The starting design was an antibody Fv that sat across two helices and an adjoining loop of its target, a replication-relaxation family protein from Mycobacterium avium. All structures and effects on binding described here were computed predictions, plausible perhaps, but never measured.

The target sequence was: MTTPNTGGSDRLHVVLLRLLADHHNALTTAQLRDLATEDLDRVGGVPLVNEVVYRALRTLLRRGTVRRHRSGGRHVQWSLTPSGRAAVHTESRAQ

The starting sequences, numbered sequentially along each chain, were: VH: QVQLVQSGAEVKKPGASVKVSCRASGYIFTFNSISWVRQAPGQGLEWMGWININTGETDYSQKLQGRVTMTTDTSTNTVYMELRTLQSDDTAVYYCARLNYNYLKGQYHLAMDVWGQGTTVTVSS VL: DVVMTQSPLSLPVTLGQPASISCRSSQSSLGIFARNRLNWFQQGPGQSPRRLIYKASNRDSGVPDRFSGSGSGTDFTLKISRVEAEDVGVYYCMQRYGGRDTFGGGTKVEIK

This is the structural model for those sequences.
Amino acid sequence: MTTPNTGGSDRLHVVLLRLLADHHNALTTAQLRDLATEDLDRVGGVPLVNEVVYRALRTLLRRGTVRRHRSGGRHVQWSLTPSGRAAVHTESRAQ
Amino acid sequence: QVQLVQSGAEVKKPGASVKVSCRASGYIFTFNSISWVRQAPGQGLEWMGWININTGETDYSQKLQGRVTMTTDTSTNTVYMELRTLQSDDTAVYYCARLNYNYLKGQYHLAMDVWGQGTTVTVSS
Amino acid sequence: DVVMTQSPLSLPVTLGQPASISCRSSQSSLGIFARNRLNWFQQGPGQSPRRLIYKASNRDSGVPDRFSGSGSGTDFTLKISRVEAEDVGVYYCMQRYGGRDTFGGGTKVEIK
Repeated sequence: MTTPNTGGSDRLHVVLLRLLADHHNALTTAQLRDLATEDLDRVGGVPLVNEVVYRALRTLLRRGTVRRHRSGGRHVQWSLTPSGRAAVHTESRAQ
Repeated sequence: QVQLVQSGAEVKKPGASVKVSCRASGYIFTFNSISWVRQAPGQGLEWMGWININTGETDYSQKLQGRVTMTTDTSTNTVYMELRTLQSDDTAVYYCARLNYNYLKGQYHLAMDVWGQGTTVTVSS
Repeated sequence: DVVMTQSPLSLPVTLGQPASISCRSSQSSLGIFARNRLNWFQQGPGQSPRRLIYKASNRDSGVPDRFSGSGSGTDFTLKISRVEAEDVGVYYCMQRYGGRDTFGGGTKVEIK
């Protein structure tokens, strides 16, 4: 599933896209961090930090699979783009 | 208390459409998505899709894609599910269900926690 | 597509005895994702479904503690430690994947 040199990044990107698909509202970086920590089985270990999650989200933003919102609040929120949702659906069908 | 109240039973002919309503009360309507699930006589539950009330975004089961449309009216706290080109195997009880989000630390979950009473749709010639 | 397989399809039990219901996901690559998105529902005769368990093992509010859920990966179990008459009905597992939900085929619990 992971490559020797970059596997953690790729796994985190997949987890973040799945989380945004499975949770219908836009989510903050901190909410995604907490959810991804749980999905990556890091509860009780070394949890993810916001900066790591934010960097992954910026990569997904650059790829066009997520969008960033600042509507009305202090905290950035993230949601899937149509491209991001299509990518998640393609992955689901691969079985 | 949280409630979802659905419109009454419908009898339709093959080829027609049906539009079932689901009226929400007891919570902030725009905070949760609504899912639709149907159950043919003697059969199990079949997920149809969901609608995000706040954004209007939808996602439908692949089986029903192209035949189903979900919409909202936030002035009446109501979700509608329309199924077109009805056939006899669309005969079922149709349920709406609230997707509950809990983002408190250690309490994250997403599940259909409150269900409507069901709407029987019968498709017969 | 994810397929959720339940067994048994029918489960006659004697009042006061334990019951065990299995649910298996076809999506073996989900790992711990599956556990965090696995739900159990109960549907009594003529009733709407009711949520019992979320995230594989957490009881919903008001669910008696005789109900417990366990499992991870592809294999999940719902147990009733002592079946009561009010427990008759059909039990469904459900898994969310890619924003889409898939129900198992159901297990009908009946008093023998």

Heavy-chain Ser33, Trp50, Asn52 and Tyr101 gathered around His24 in the target loop. Light-chain Arg37 formed salt bridges with target Asp22 and Asp39, while the backbone of light-chain Gly98 and Gly99 hydrogen-bonded to the same Asp22.

The first mutant carried phenylalanine in place of heavy-chain Tyr108, methionine in place of heavy-chain Leu110, valine in place of light-chain Phe33 and arginine in place of light-chain Gly99. Following these substitutions, predicted binding was far weaker than at the start. The original residues had contacted target Leu35, His23, Arg18 and Asp22, respectively. No reliable pose emerged, so the loss could not be traced to any one contact.

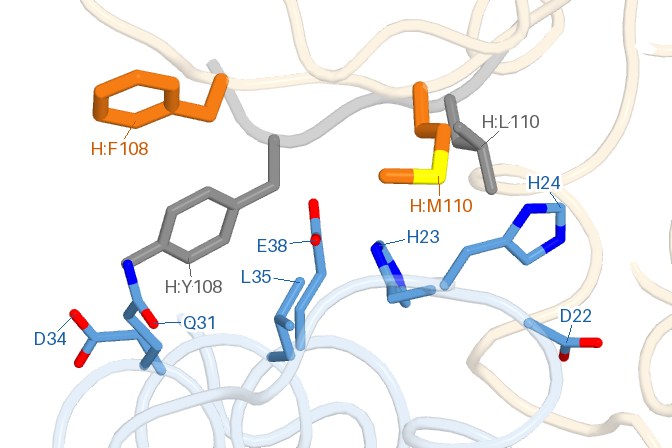
Phenylalanine in place of heavy-chain Tyr108 and methionine in place of heavy-chain Leu110 near target His23 and Leu35, with old side chains gray, new ones orange and target residues blue. Only one of the repeated predictions is pictured each time, with dashes for its possible hydrogen bonds; the text goes by what most predictions agree on, which may be fewer bonds.

Glutamine in place of heavy-chain Leu110, with threonine in place of light-chain Gly99, appeared to impair predicted binding severely. The complex again could not be placed with confidence. A branched residue may have disturbed the glycine's backbone bond to target Asp22, although the glutamine could also have been responsible.

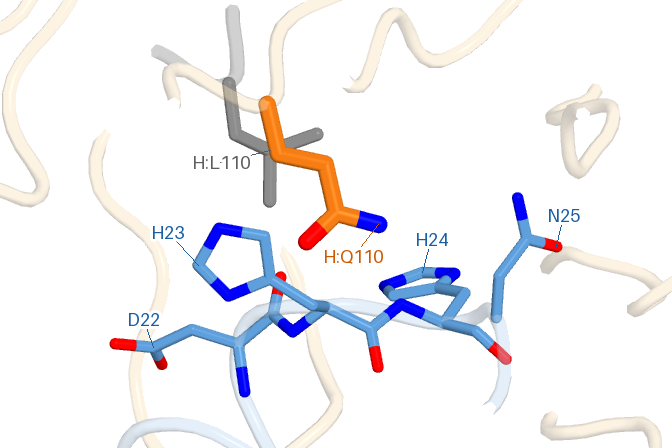
Glutamine in place of heavy-chain Leu110, near target His23 and His24.

The mutant with lysine in place of heavy-chain Ser33 and histidine in place of heavy-chain Tyr101 was expected to bind far more weakly than the running best. Both original residues had hydrogen-bonded to target His24. The new arrangement was uncertain, but a long lysine perhaps fitted poorly in the serine's space.

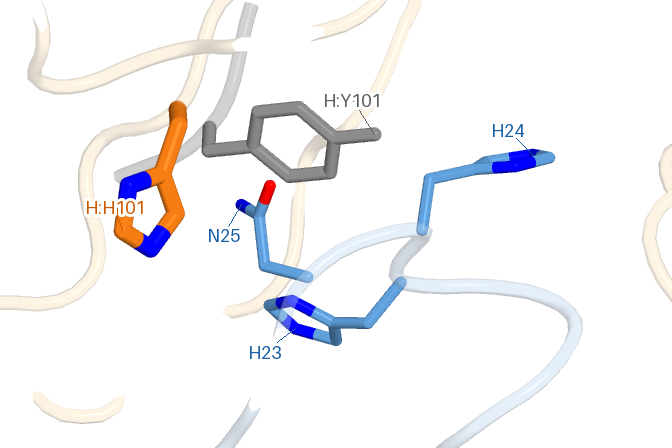
Histidine in place of heavy-chain Tyr101, near target His23, His24 and Asn25.

Against the running best, a light-chain mutant with lysine in place of Asn36, valine in place of Tyr97 and leucine in place of Gly98 lost on predicted affinity. The lysine paired with target Glu38, and the leucine lay against target Val88 and His89. These gains apparently did not offset the loss of hydrogen bonds to target Arg18, Asp39 and His89.

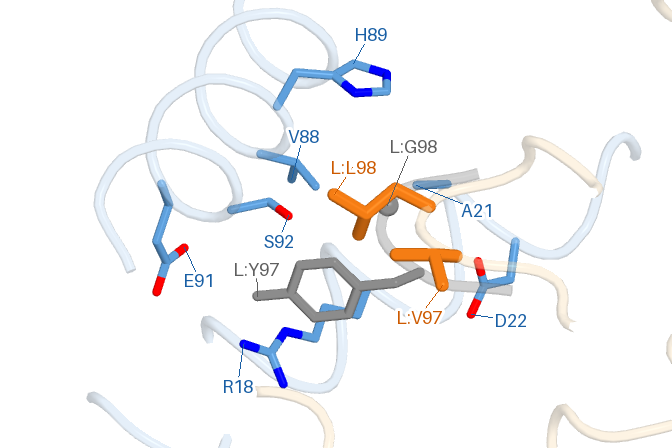
Leucine in place of light-chain Gly98 and valine in place of light-chain Tyr97, near target Arg18, Asp22 and Val88.

Following the introduction of proline in place of heavy-chain Gly106 and glutamate in place of heavy-chain Leu110, the binder was predicted to bind more strongly and became the running best. Glutamate kept the leucine's packing against target His23 and added hydrogen bonds to the side chain and backbone of target His24, suggesting that this polar loop suited an acceptor. The proline made no lasting contact, but may have stiffened its loop, where heavy-chain Lys105 now paired with target Asp34 while approaching the like-charged target Arg33.

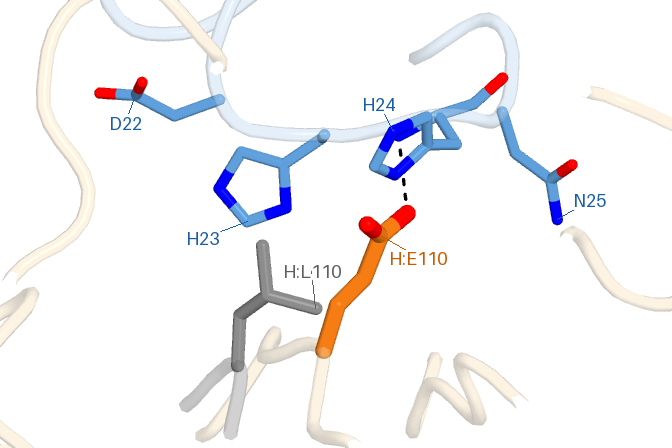
Glutamate in place of heavy-chain Leu110, near target His23 and His24.

Asparagine in place of heavy-chain Asp59, glutamate in place of heavy-chain His109, threonine in place of light-chain Ser29 and asparagine in place of light-chain Arg96 together appeared to weaken modelled binding greatly. The aspartate, serine and arginine had hydrogen-bonded to target His89, Gln95 and Asp22, respectively. Removing a positive charge beside that Asp22 was a possible cause, though no dependable pose was available to confirm it.

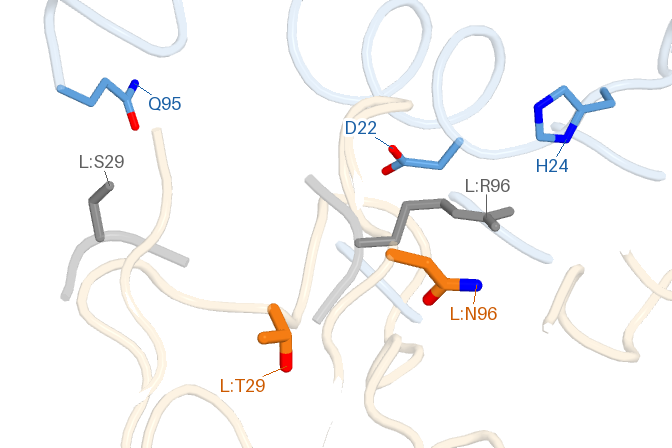
Asparagine in place of light-chain Arg96 and threonine in place of light-chain Ser29, near target Asp22 and Gln95.

A mutant with lysine in place of heavy-chain Tyr108, asparagine in place of light-chain Ser29 and arginine in place of light-chain Gly99 was expected to show far weaker binding than the running best. Its placement was unresolved. Lysine may have been a poor replacement for a ring lying against target Leu35, and arginine may have crowded target Asp22.

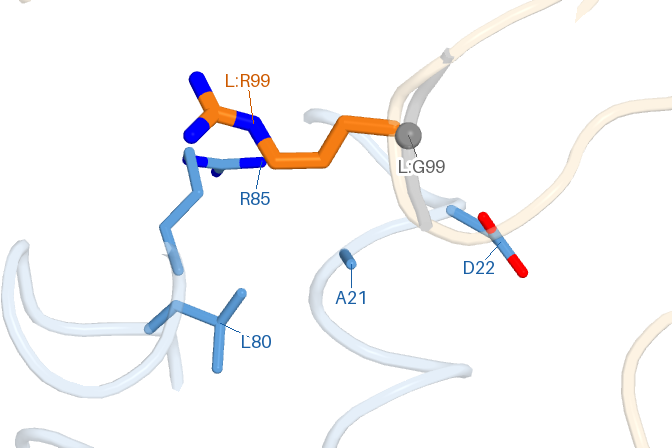
Arginine in place of light-chain Gly99, near target Ala21 and Asp22.

Compared with the running best, the mutant with lysine in place of light-chain Asn36 and phenylalanine in place of light-chain Tyr97 lost on computed affinity. Phenylalanine preserved the packing against target Arg18 and Ser92 but, lacking a hydroxyl, gave up the hydrogen bond to that arginine. Lysine again traded a hydrogen bond to target Asp39 for a salt bridge with target Glu38.

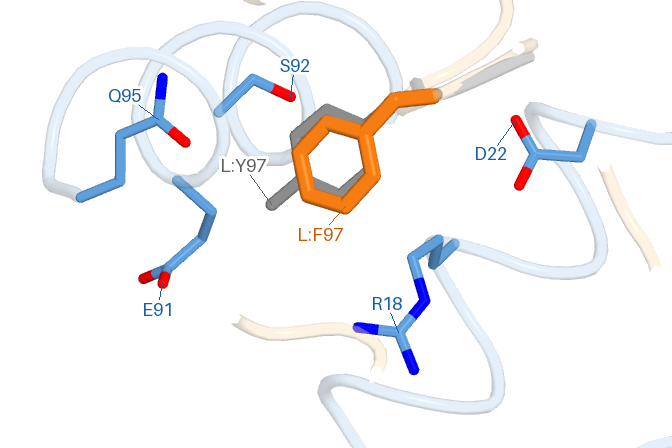
Phenylalanine in place of light-chain Tyr97, near target Arg18 and Ser92.

With tryptophan in place of heavy-chain Ser33, phenylalanine in place of heavy-chain Tyr101, glycine in place of light-chain Phe33 and glutamine in place of light-chain Gly98, the binder was predicted to bind much more weakly. No convincing complex was obtained. Added bulk beside target His24 and the removal of a ring from target Arg18 and Asp39 were both plausible causes.

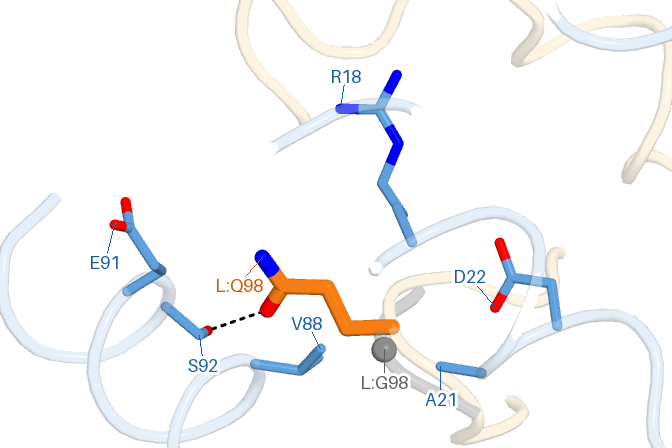
Glutamine in place of light-chain Gly98, near target Asp22 and Val88.

Serine in place of heavy-chain Phe31, aspartate in place of heavy-chain Glu57, aspartate in place of light-chain Leu30 and valine in place of light-chain Tyr97 appeared to improve predicted binding, and all were carried forward. Light-chain Asp30 formed a salt bridge with target Arg18, which the leucine had only grazed, perhaps compensating for the tyrosine's lost contacts. Heavy-chain position 57 switched from target Arg85 to target Arg67, and heavy-chain Asp59 took over the former partner. Better charge pairing thus seemed the likeliest explanation.

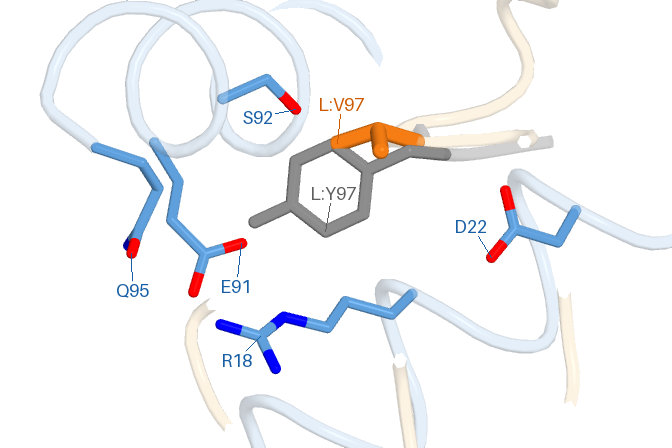
Valine in place of light-chain Tyr97, near target Arg18, Asp22 and Ser92.

The next mutant had aspartate in place of heavy-chain Ser33, glutamine in place of heavy-chain Asp59, phenylalanine in place of heavy-chain Glu110 and asparagine in place of light-chain Asp30. It was expected to bind more weakly than the running best. The new aspartate hydrogen-bonded to target His24, but phenylalanine could not reproduce the glutamate's bonds there, and the salt bridges to target Arg18, Arg67 and Arg85 disappeared.

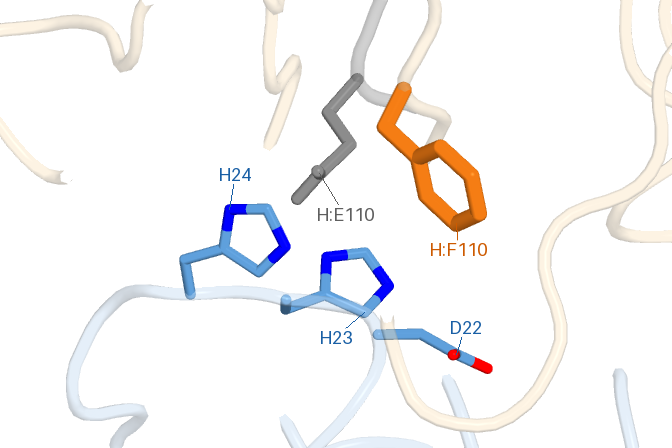
Phenylalanine in place of heavy-chain Glu110, near target Asp22, His23 and His24.

Against the running best, the mutant with glycine in place of heavy-chain Asp57 and histidine in place of heavy-chain Lys105 lost on predicted affinity. Neither new residue engaged the target consistently. Losing the salt bridges to target Arg67 and Asp34 presumably outweighed any relief of repulsion from target Arg33.

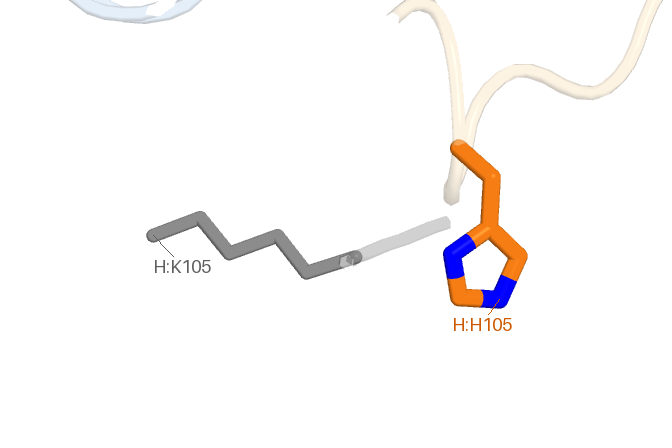
Histidine in place of heavy-chain Lys105, with no target residue near enough to be drawn.

Following the introduction of threonine in place of heavy-chain Ser33, phenylalanine in place of heavy-chain Tyr108, and asparagine in place of both light-chain Arg37 and Gly99, modelled binding was far weaker. The tyrosine had hydrogen-bonded to target Asp34, and the arginine had bridged target Asp22 and Asp39. As in each earlier mutant that replaced this glycine, no trustworthy pose was found.

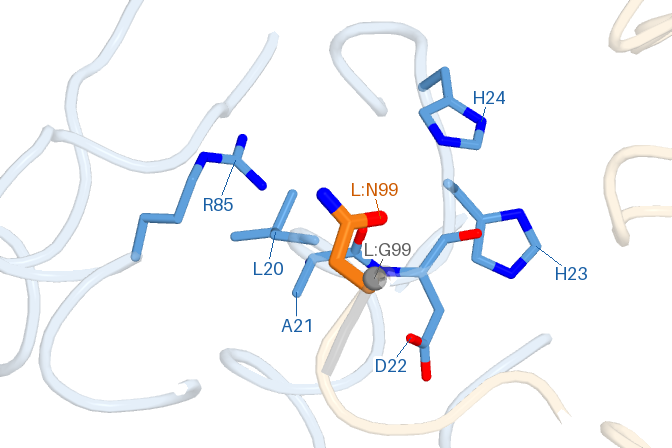
Asparagine in place of light-chain Gly99, near target Ala21, Asp22 and His24.

Glutamate in place of heavy-chain Leu99, tryptophan in place of heavy-chain Tyr108 and tyrosine in place of light-chain Arg37 appeared to strengthen predicted binding, giving a new running best. The pose shifted. Where leucine had simply rested against target His24, glutamate also hydrogen-bonded to it, and the broad tryptophan ring covered target His23, Leu27, Gln31 and Leu35. The new tyrosine exchanged the arginine's salt bridges for packing and a hydrogen bond at target His23. Together they seemed to enclose the target loop more fully, with heavy-chain Ser33 gaining bonds to target His24 and Asn25.

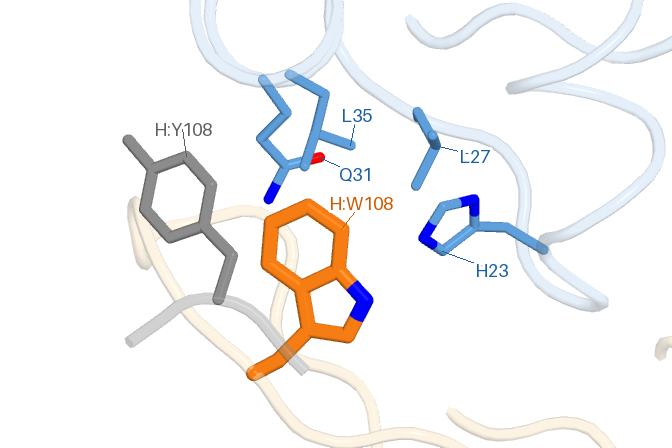
Tryptophan in place of heavy-chain Tyr108, near target His23, Leu27, Gln31 and Leu35.

The mutant with leucine in place of heavy-chain Tyr101, glycine in place of heavy-chain Pro106 and leucine in place of light-chain Gly98 was expected to bind on par with the running best, and was not retained. The tyrosine's hydrogen bonds to target Ala26 and Gln31 were lost. New packing by the light-chain leucine against target Arg18, Ala21, Val88 and His89 may have made up the difference.

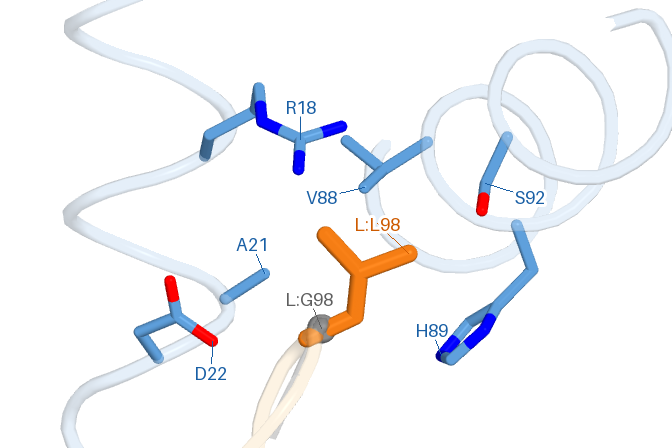
Leucine in place of light-chain Gly98, near target Arg18, Ala21, Val88 and His89.

Set against the running best, the mutant with valine in place of heavy-chain Tyr103 and tyrosine in place of light-chain Lys55 lost on computed affinity. The original tyrosine had reached target Thr28 and His75, whereas the shorter valine only brushed target Gln31. The new tyrosine scarcely met target His23 and probably offered little in return.

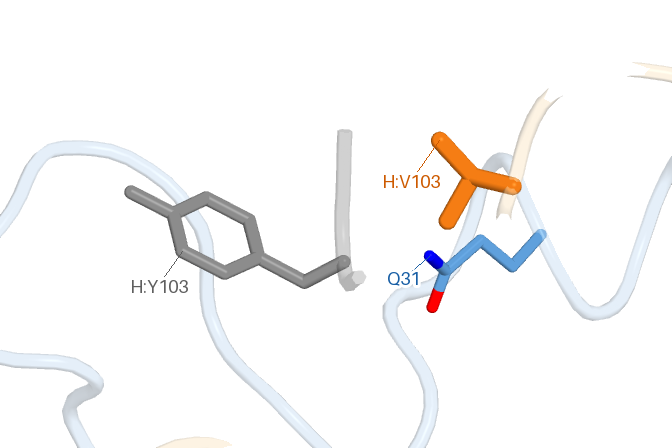
Valine in place of heavy-chain Tyr103, near target Gln31.

With threonine in place of heavy-chain His109, lysine in place of light-chain Asn36 and leucine in place of light-chain Gly98, the binder was predicted to bind about as strongly as before, and the running best stood. Lysine gained a salt bridge with target Asp39, leucine added packing against target Ala21 and Val88, and threonine stayed out of contact. The contacts did not explain the absence of a gain.

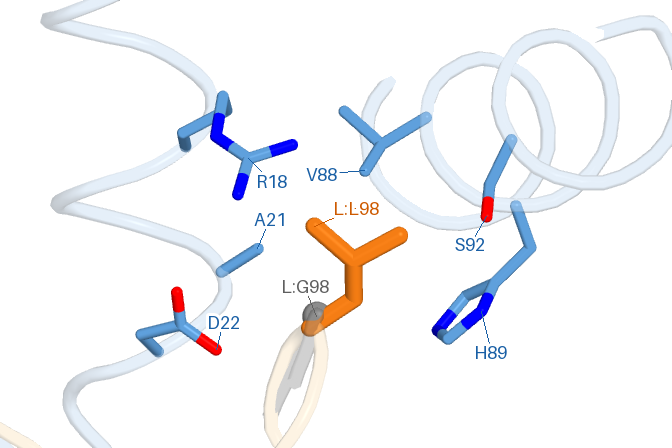
Leucine in place of light-chain Gly98, near target Ala21, Asp22 and Val88.

Threonine in place of heavy-chain Ser35, aspartate in place of heavy-chain Asn52 and asparagine in place of light-chain Arg96 appeared to impair predicted binding greatly. The aspartate bonded to the target backbone at Ala26 instead of His24, and bonds from the heavy-chain backbone to target Asn25 were lost. The new asparagine kept a bond to target His24 but lacked the arginine's charge and packing beside target Asp22, which may have loosened the hold further.

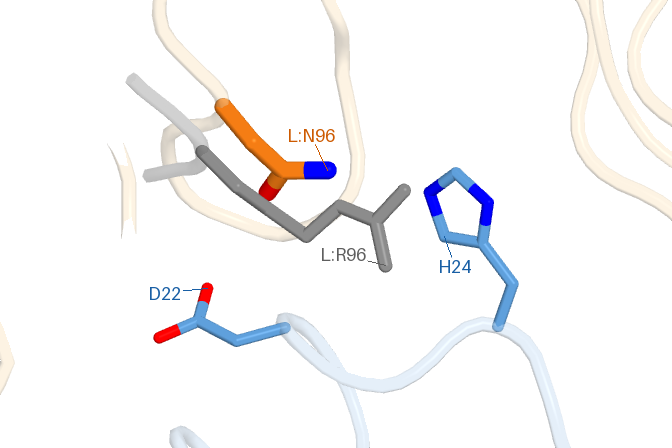
Asparagine in place of light-chain Arg96, near target Asp22 and His24.

The best design overall was therefore the mutant that introduced heavy-chain Glu99 and Trp108 and light-chain Tyr37. It inherited heavy-chain Ser31, Asp57, Pro106 and Glu110 and light-chain Asp30 and Val97, and was predicted to bind far more strongly than the starting design, through a confidently modelled interface.

Its sequences were: VH: QVQLVQSGAEVKKPGASVKVSCRASGYIFTSNSISWVRQAPGQGLEWMGWININTGDTDYSQKLQGRVTMTTDTSTNTVYMELRTLQSDDTAVYYCARENYNYLKPQWHEAMDVWGQGTTVTVSS VL: DVVMTQSPLSLPVTLGQPASISCRSSQSSDGIFARNYLNWFQQGPGQSPRRLIYKASNRDSGVPDRFSGSGSGTDFTLKISRVEAEDVGVYYCMQRVGGRDTFGGGTKVEIK

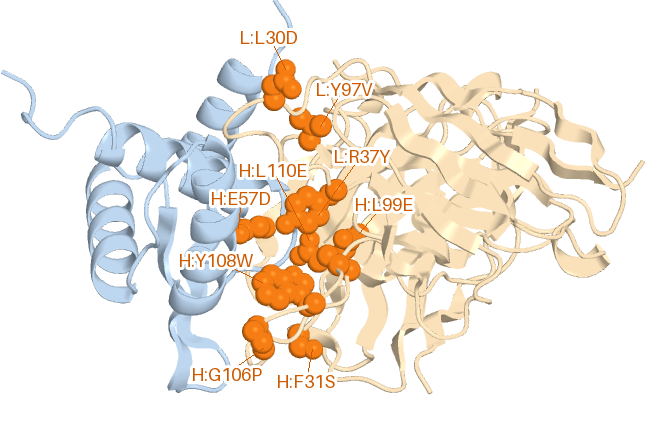
The whole final complex, with the target pale blue, the binder pale orange and side chains that differ from the start shown as orange spheres.

Taken together, the predictions favored a binder that surrounded target His23, His24 and Asn25 with hydrogen-bonding partners, although no substitution was tested alone. On the heavy chain, this meant a small Ser33, Asn52, and glutamates at positions 99 and 110. Aromatic residues supplied the surrounding packing, namely heavy-chain Trp50, Tyr101, Tyr103 and Trp108 and light-chain Tyr37. Complementary charges lay at the edges, with heavy-chain Asp57 facing target Arg67 and light-chain Arg35 facing target Asp39.

Beside target Asp22, the predictions favored keeping light-chain Arg96 and Gly99, since every mutant that replaced either fared far worse, whereas light-chain position 98 could accommodate leucine. They also disfavored combinations that enlarged heavy-chain Ser33, shortened heavy-chain Tyr103 or removed the acidic partners of the target's arginines.